A patch of neighboring beta strands, the loops at their ends and the edge of a nearby helix make up the surface of interest on uracil phosphoribosyltransferase from Aeropyrum pernix. The binder being fitted to it is a 128-residue nanobody, with three variable loops (CDR1 to CDR3) on a supporting framework. All structures and outcomes here are computed predictions, and none comes from an assay.

Target sequence: MVAAVRVIGGETPLARYVLKVLRDRTTGFPEFRRYVRIAGSILAVYIAGELGWVEEEVETPLGAKAKELAPAGPVYLVGILGASLPMVEGFASMMPEARIALVAARRVEEPGRLKIEVYYSRLPRMFDGPAVVLDPMLATGKTVAEAVRLARDRGASKVVIGSIIASRQGVEYISSLYGDTPIYTLALDPELDENYFIVPGLGDAGDRALGVEP

Starting nanobody: EVQLLESGGGEVQPGGSLRLSCAASGFTFSSYRISWYRQAPGKQREWVSTITSGGSTDYAESVKGRFTISRDNAKNTLYLQMSSLRAEDTAVYYCARTYTWEVTYEGKTTEWETYDYWGQGTLVTVKP

The two are predicted to dock like this:
Amino acid sequence: MVAAVRVIGGETPLARYVLKVLRDRTTGFPEFRRYVRIAGSILAVYIAGELGWVEEEVETPLGAKAKELAPAGPVYLVGILGASLPMVEGFASMMPEARIALVAARRVEEPGRLKIEVYYSRLPRMFDGPAVVLDPMLATGKTVAEAVRLARDRGASKVVIGSIIASRQGVEYISSLYGDTPIYTLALDPELDENYFIVPGLGDAGDRALGVEP
Amino acid sequence: EVQLLESGGGEVQPGGSLRLSCAASGFTFSSYRISWYRQAPGKQREWVSTITSGGSTDYAESVKGRFTISRDNAKNTLYLQMSSLRAEDTAVYYCARTYTWEVTYEGKTTEWETYDYWGQGTLVTVKP
């Protein structure tokens, strides 16, 4: 099975508007952070279709009955620390009972290749529901792939990836490892530069969202 | 919707026996660790016993040898067989689905238990 990629910028003009704000070099960190949160909420609307739902009957103040939907069980958000913080909050605002797991990774020096190390995590021992891995920038895909592995190793039978911008290379990498893992992103950009930044991208999402320059 | 419903409580003389049941629905019962807890009037809720998905059991020292936890995965039911009951066993007994978080930092892992769903409880009274 080949990983399905949904590019939300082709499905709603609102995603394109969010991208305009985030890509604009003049957007300051409070507004950038706000729109990363909004991107997380948009992702929740689209990713909801991958999650499980059950019918539930409710009674309105008029005494009439209506059938609506509720989550079938627990839903987990796996945030890759840094710029994902506002994105996770935005997603969770749409599904308030979602449980939040966290992963922090850093680049590790290794001859001839990029290697990452997960140096901090807060994870359930078992994922007893779908897991949504959230990272604003799916660049090389290495950190996201590690988060997917951690969720799968802990029993997640369904994993979905959400990003603001994904690179073609990052999508291909994920597909090579996890071809049954859907990827939802606001934009799919064609390339990475020599420092593994997505181009045209939006720069450094962490620096722009958190208000701290290295 | 996850539900846990305890039953089987009642009054009993010292030295007597009771069997508590916990009917589970809304999740894959066989895949979860389930525990019994109890709360005596005016005291904090305390752990009594746990059974894992694989059937391994563990007990608080105060009940070891007197209580037996078991599960019937075909019936989605957890049991607590209590014998040699004492006045100190008087409490509301709850079943709970437990959930373990793991925090790992620089290669060191710490575990915490969180109880994500509880039953309403069933009262056990051991007469003086």

Residues are numbered sequentially along each chain, with no antibody numbering scheme. Each candidate is built from, and compared with, the best design so far, called the baseline. The first baseline is the starting nanobody, which has no reliable predicted placement on the target.

Does Trp101→Tyr/Val103→His strengthen, weaken or preserve binding? By this estimate, it leaves binding just as poor. These CDR3 mutations trade a large aromatic ring for a smaller one and a hydrophobic side chain for a polar ring. The nanobody has no convincing placement before or after, so there are no contacts to compare, and the baseline stays.

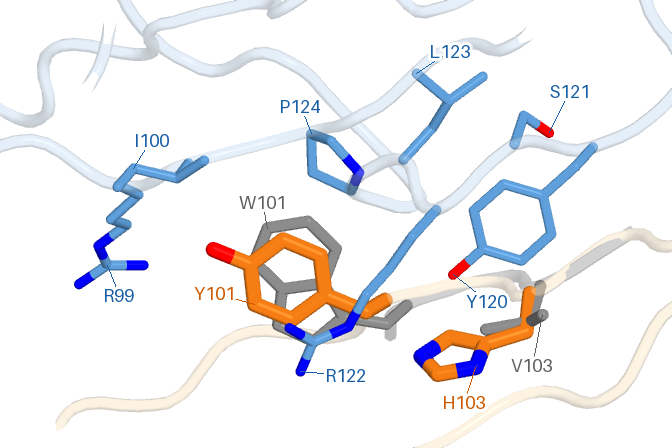
Trp101→Tyr/Val103→His, with old side chains in gray, new ones in orange, and target residues including Arg99, Tyr120 and Arg122 in blue. Each close-up shows one of several predicted models, with close polar atoms joined by dashes; only those that persist from model to model count as bonds in the text.

Is Thr100→Glu/Glu113→Lys/Thr114→Glu a downgrade from the baseline? No, it is a large predicted upgrade. The nanobody now settles into a defined position. In CDR3, Glu100 lies against target Arg125, forming a salt bridge while their backbones hydrogen-bond. Binder Glu114 pairs with target Arg99, and Lys113 has no lasting partner.

Matching acidic side chains to the target's arginines plausibly explains the gain, though no single mutation can take the credit. All three carry forward.

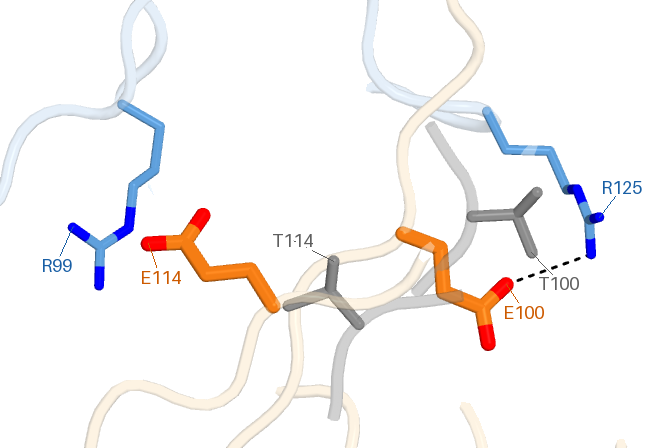
Thr100→Glu and Thr114→Glu with target Arg99 and Arg125.

How does Val63→Leu/Arg66→Leu/Phe67→Val change affinity? It is predicted to lower it sharply. None of the original framework residues has a steady hold on the target, yet the mutated nanobody can no longer be placed reliably. Contacts do not explain this, although disturbed packing within the nanobody might. The mutations are dropped.

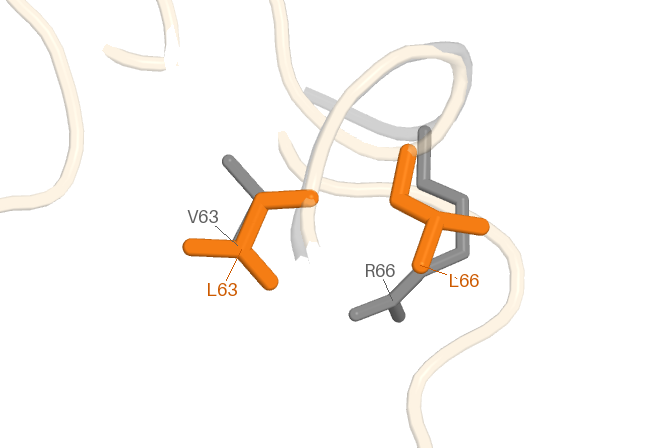
Val63→Leu and Arg66→Leu, with the old binder overlaid on the new pose and no target residue near enough to draw.

Is binding stronger, weaker or unchanged with Val103→Glu/Lys127→Ser? Much weaker, by this estimate. Binder Val103 rests against target Tyr120 and Arg122. Glutamate keeps the Tyr120 packing, adds a hydrogen bond to it and forms a salt bridge with Arg122. Framework position 127 makes no steady contact either way.

That looks attractive locally, but the wider interface shifts. Binder Asp58 gains a salt bridge to target Arg125, among other additions, while binder Arg97 loses its bridge to target Glu97 and binder Trp101 leaves target Tyr76. The rearrangement may cost more than it returns. Neither mutation is kept.

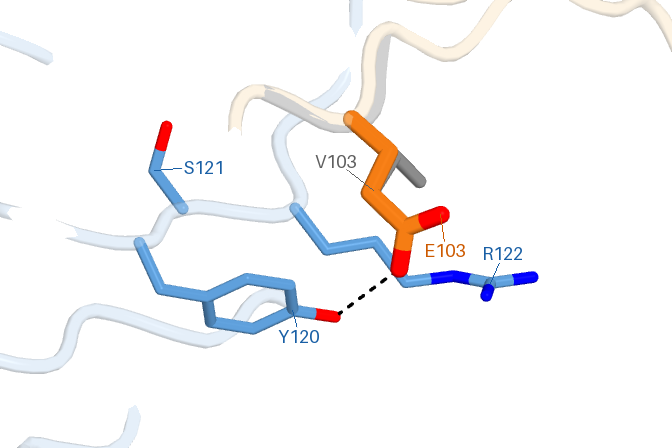
Val103→Glu with target Tyr120, Ser121 and Arg122.

Should Val103→Glu alone count as a downgrade? No, it is essentially a lateral move in the prediction. The glutamate again touches and hydrogen-bonds to target Tyr120, but gives up valine's contact with Arg122, while binder Tyr105 comes to rest on target Tyr119. This mutation by itself therefore does not account for the previous drop. The baseline is unchanged.

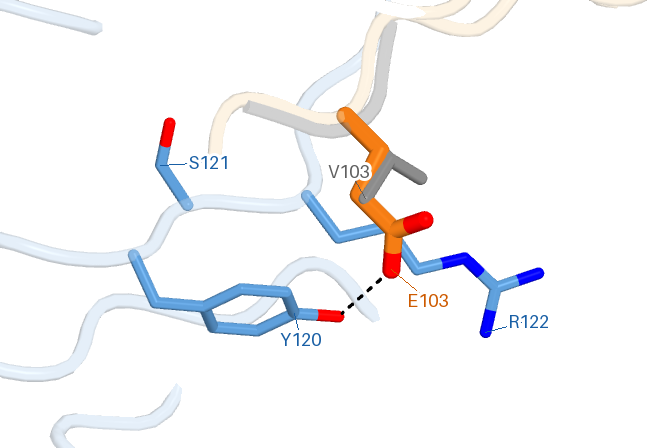
The single mutation Val103→Glu beside target Tyr120, Ser121 and Arg122.

What does Glu102→Asp/Tyr117→Met do to affinity? It lowers predicted affinity substantially. At binder position 102, the shorter aspartate keeps the backbone hydrogen bond to target Leu123 and the salt bridge to Arg154, and adds a bridge to Arg125. Methionine at 117, however, loses the tyrosine's hydrogen bond to target Glu97.

Binder Arg97 also parts from that glutamate, and binder Tyr32 lifts off target Gly73 and Pro74. These losses may outweigh new contacts around target Tyr76 and Met126, but the two mutations' effects cannot be separated. Both are discarded.

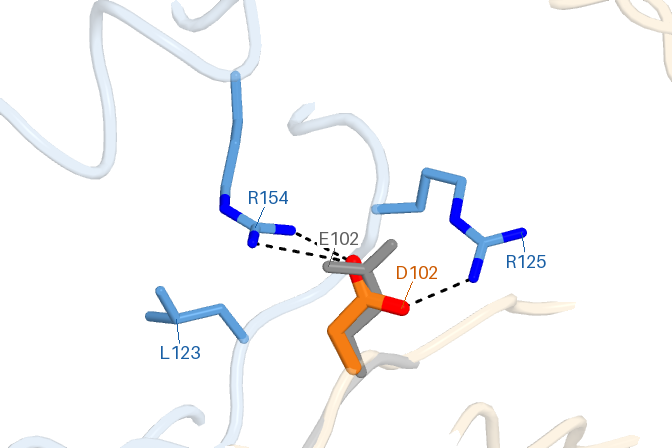
Glu102→Asp with target Leu123, Arg125 and Arg154.

Does Ala60→Asn/Ala74→Ser/Val103→Glu strengthen, weaken or preserve binding? It strengthens it, by this estimate. Binder Glu103 again exchanges valine's contact with target Arg122 for a hydrogen bond to Tyr120, while framework positions 60 and 74 stay out of the interface. Since Val103→Glu alone is neutral, the framework mutations appear to contribute in a way the contacts do not reveal. All three enter the baseline.

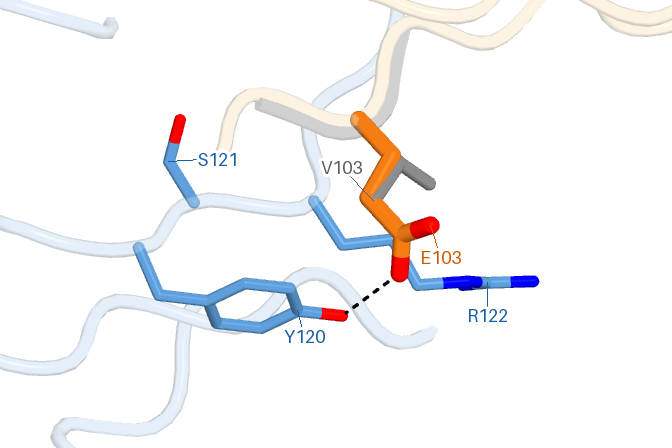
Val103→Glu alongside the target strand bearing Tyr120, Ser121 and Arg122.

Is Asn60→Ala/Ser74→Ala/Lys113→Glu a step down? No, it is predicted to be about level. None of these positions engages the target steadily before or after, though binder Arg33 loses its salt bridge to target Asp128. Restoring both alanines has no evident cost in this combination, which cautions against treating Asn60 and Ser74 as essential. The baseline stays as it is.

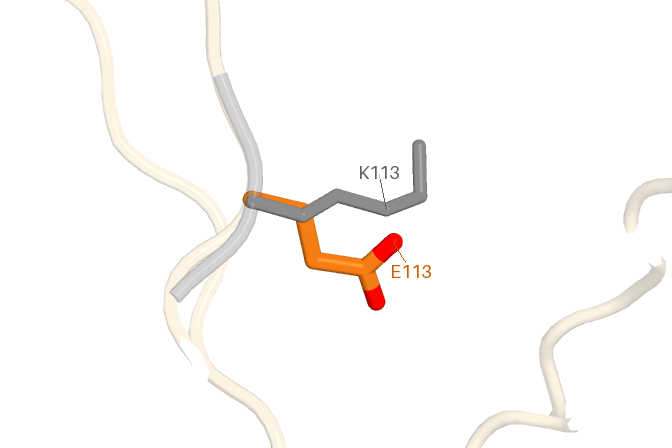
Lys113→Glu, with no target residue close enough to show.

How does Glu100→Leu affect affinity? Predicted affinity falls steeply. The binder's glutamate holds target Arg125 through charge, packing and a backbone hydrogen bond, and with leucine the whole nanobody loses its defined placement. Leucine offers the same backbone groups and similar bulk, so the missing carboxylate is the likely cause. Glu100 stays.

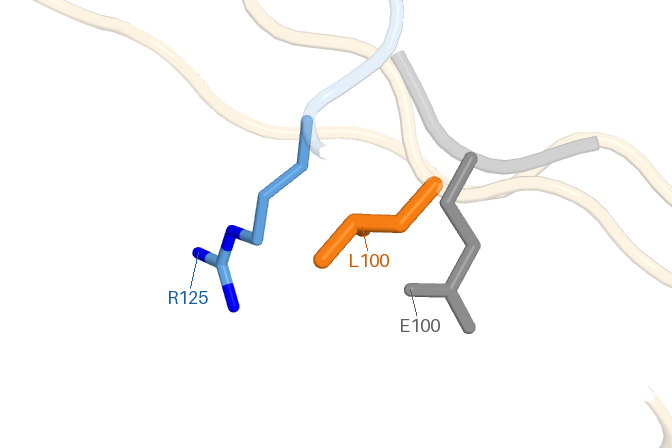
Glu100→Leu with target Arg125.

Would Leu5→Val/Gln44→Gly/Ser83→Asn strengthen, weaken or preserve binding? It preserves it, according to the prediction. Neither the old nor the new framework residues make lasting target contacts. Elsewhere, binder Thr28 loses a hydrogen bond to target Ala72, and binder Glu111 and Asp116 lose salt bridges to target Arg125 and Arg99, respectively. Other acidic partners for those arginines may cushion the loss. The mutations are not adopted.

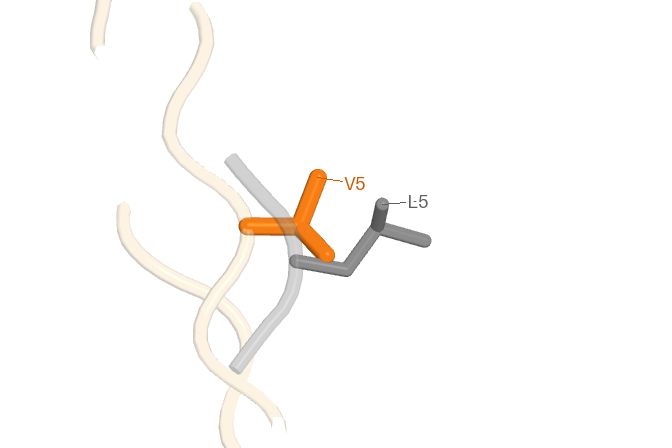
Leu5→Val, with no target residue within drawing range.

Is Gln44→Gly/Lys113→Tyr a downgrade? Yes, and a large one by prediction. Neither position has a steady target partner in either form, but CDR1 contacts shift. Binder Thr28, Ser31 and Tyr32 lose contacts with target Ala72 and Gly73, while Ser31 and Tyr32 pick up target Met126. That shift may be the cost, though direct contacts do not show how the mutations cause it. The baseline holds.

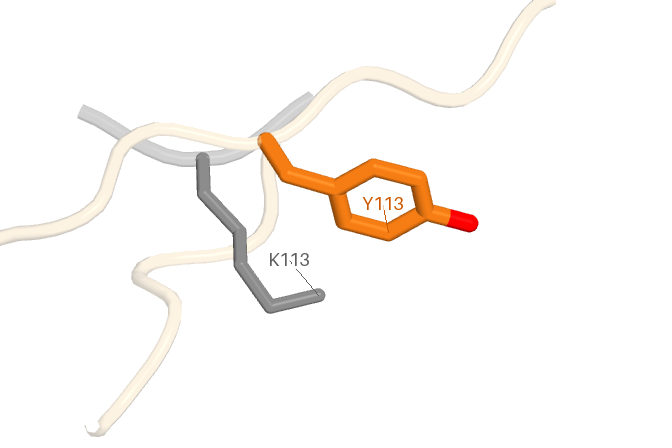
Lys113→Tyr, with no target residue near enough to appear.

How does Tyr37→Val/Arg45→Leu/Ser83→Asn/Lys113→Glu/Lys127→Ser change affinity? It is predicted to raise it. Where binder Lys113 has no stable partner, Glu113 forms a salt bridge with target Arg125. The four framework positions remain outside the interface.

The charge reversal suits this arginine-rich surface, but the same mutation makes no such bridge in an earlier, neutral candidate, so the gain belongs to the combination. Likewise, Lys127→Ser has now accompanied both a large drop and an improvement. All five carry forward.

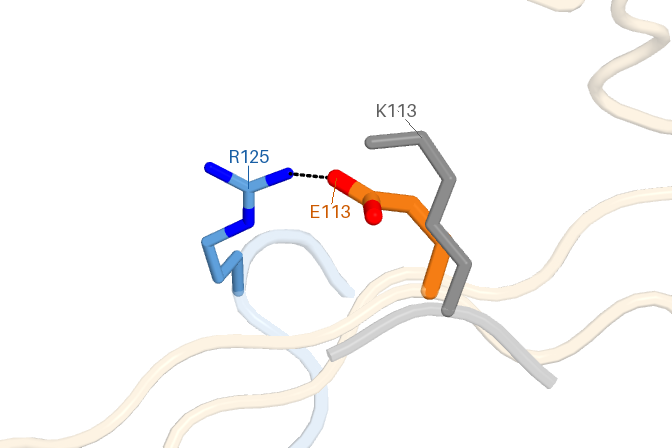
Lys113→Glu with target Arg125.

Does Arg33→His/Glu100→Gln/Asp116→Tyr leave binding stronger, weaker or the same? Far weaker, by this estimate. In the baseline, these binder residues form salt bridges with target Asp128, Arg125 and Arg99, respectively. With largely neutral replacements, no dependable placement remains. The result echoes Glu100→Leu and suggests that charge pairing matters, although it does not isolate the glutamine's effect. None is kept.

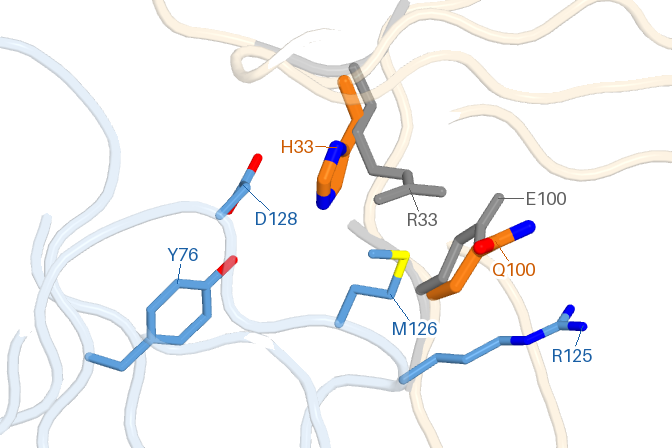
Glu100→Gln and Arg33→His with target Tyr76, Arg125, Met126 and Asp128.

Should Glu102→Thr/Thr104→Ala be considered a downgrade? No, the prediction is roughly a tie. Binder positions 102 and 104 retain their backbone hydrogen bonds to target Leu123 and Ser121. Thr102 replaces the salt bridge to target Arg154 with a hydrogen bond and also leans on Arg125. Backbone pairing may matter more here than side-chain identity.

Binder Glu100 and Glu106 also lose their salt bridges to target Arg125 and Arg106, respectively, so even the Glu100 bridge can lapse in this setting, perhaps because other acids serve Arg125. The baseline is retained.

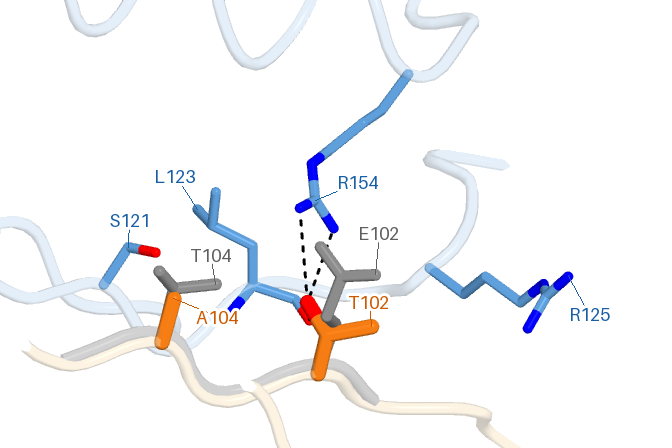
Glu102→Thr/Thr104→Ala with target Ser121, Leu123, Arg125 and Arg154.

The best design overall is the candidate that adds Tyr37→Val/Arg45→Leu/Ser83→Asn/Lys113→Glu/Lys127→Ser. It also inherits Asn60, Ser74, Glu100, Glu103 and Glu114, while position 113 is back to its starting glutamate. Its predicted binding is far better than the start's, with moderate confidence in the modelled interface.

Final nanobody: EVQLLESGGGEVQPGGSLRLSCAASGFTFSSYRISWVRQAPGKQLEWVSTITSGGSTDYNESVKGRFTISRDNSKNTLYLQMNSLRAEDTAVYYCARTYEWEETYEGKTTEWEEYDYWGQGTLVTVSP

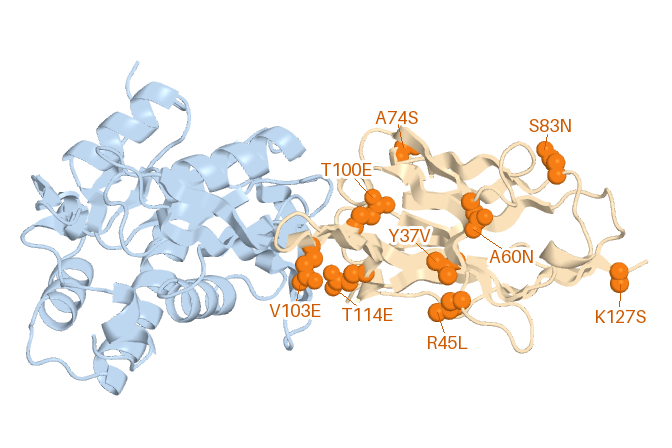
The final complex, with the target in pale blue, the binder in pale orange and side chains that differ from the start as orange spheres.

For this target, the predictions favor an acidic CDR3 that pairs its backbone with the target strand and loop running from Tyr119 to Arg125. Binder Glu100 has the clearest support, and it joins Glu111 and Glu113 around target Arg125. Binder Glu114 and Asp116 meet target Arg99, while binder Arg33 and Arg97 supply positive charge opposite target Asp128 and Glu97.

Aromatic side chains provide much of the modelled packing, though their individual value is untested. Binder Trp101 sits among target Arg99 to Ala101 and Arg122 to Pro124, binder Tyr32 and Tyr99 cover target Pro74, and binder Tyr105 lies on target Tyr119 and Tyr120. There is more freedom at binder position 103, which accepts valine or glutamate, and at 102 and 104, which tolerate threonine and alanine together.

The predictions argue against replacing Glu100 with a hydrophobic residue, removing several charge pairs at once, or changing framework positions 63, 66 and 67 together. They also favor keeping CDR1 against the target's Ala72 to Pro74 loop and keeping a partner for target Glu97, contacts that can slip even when the mutations lie elsewhere.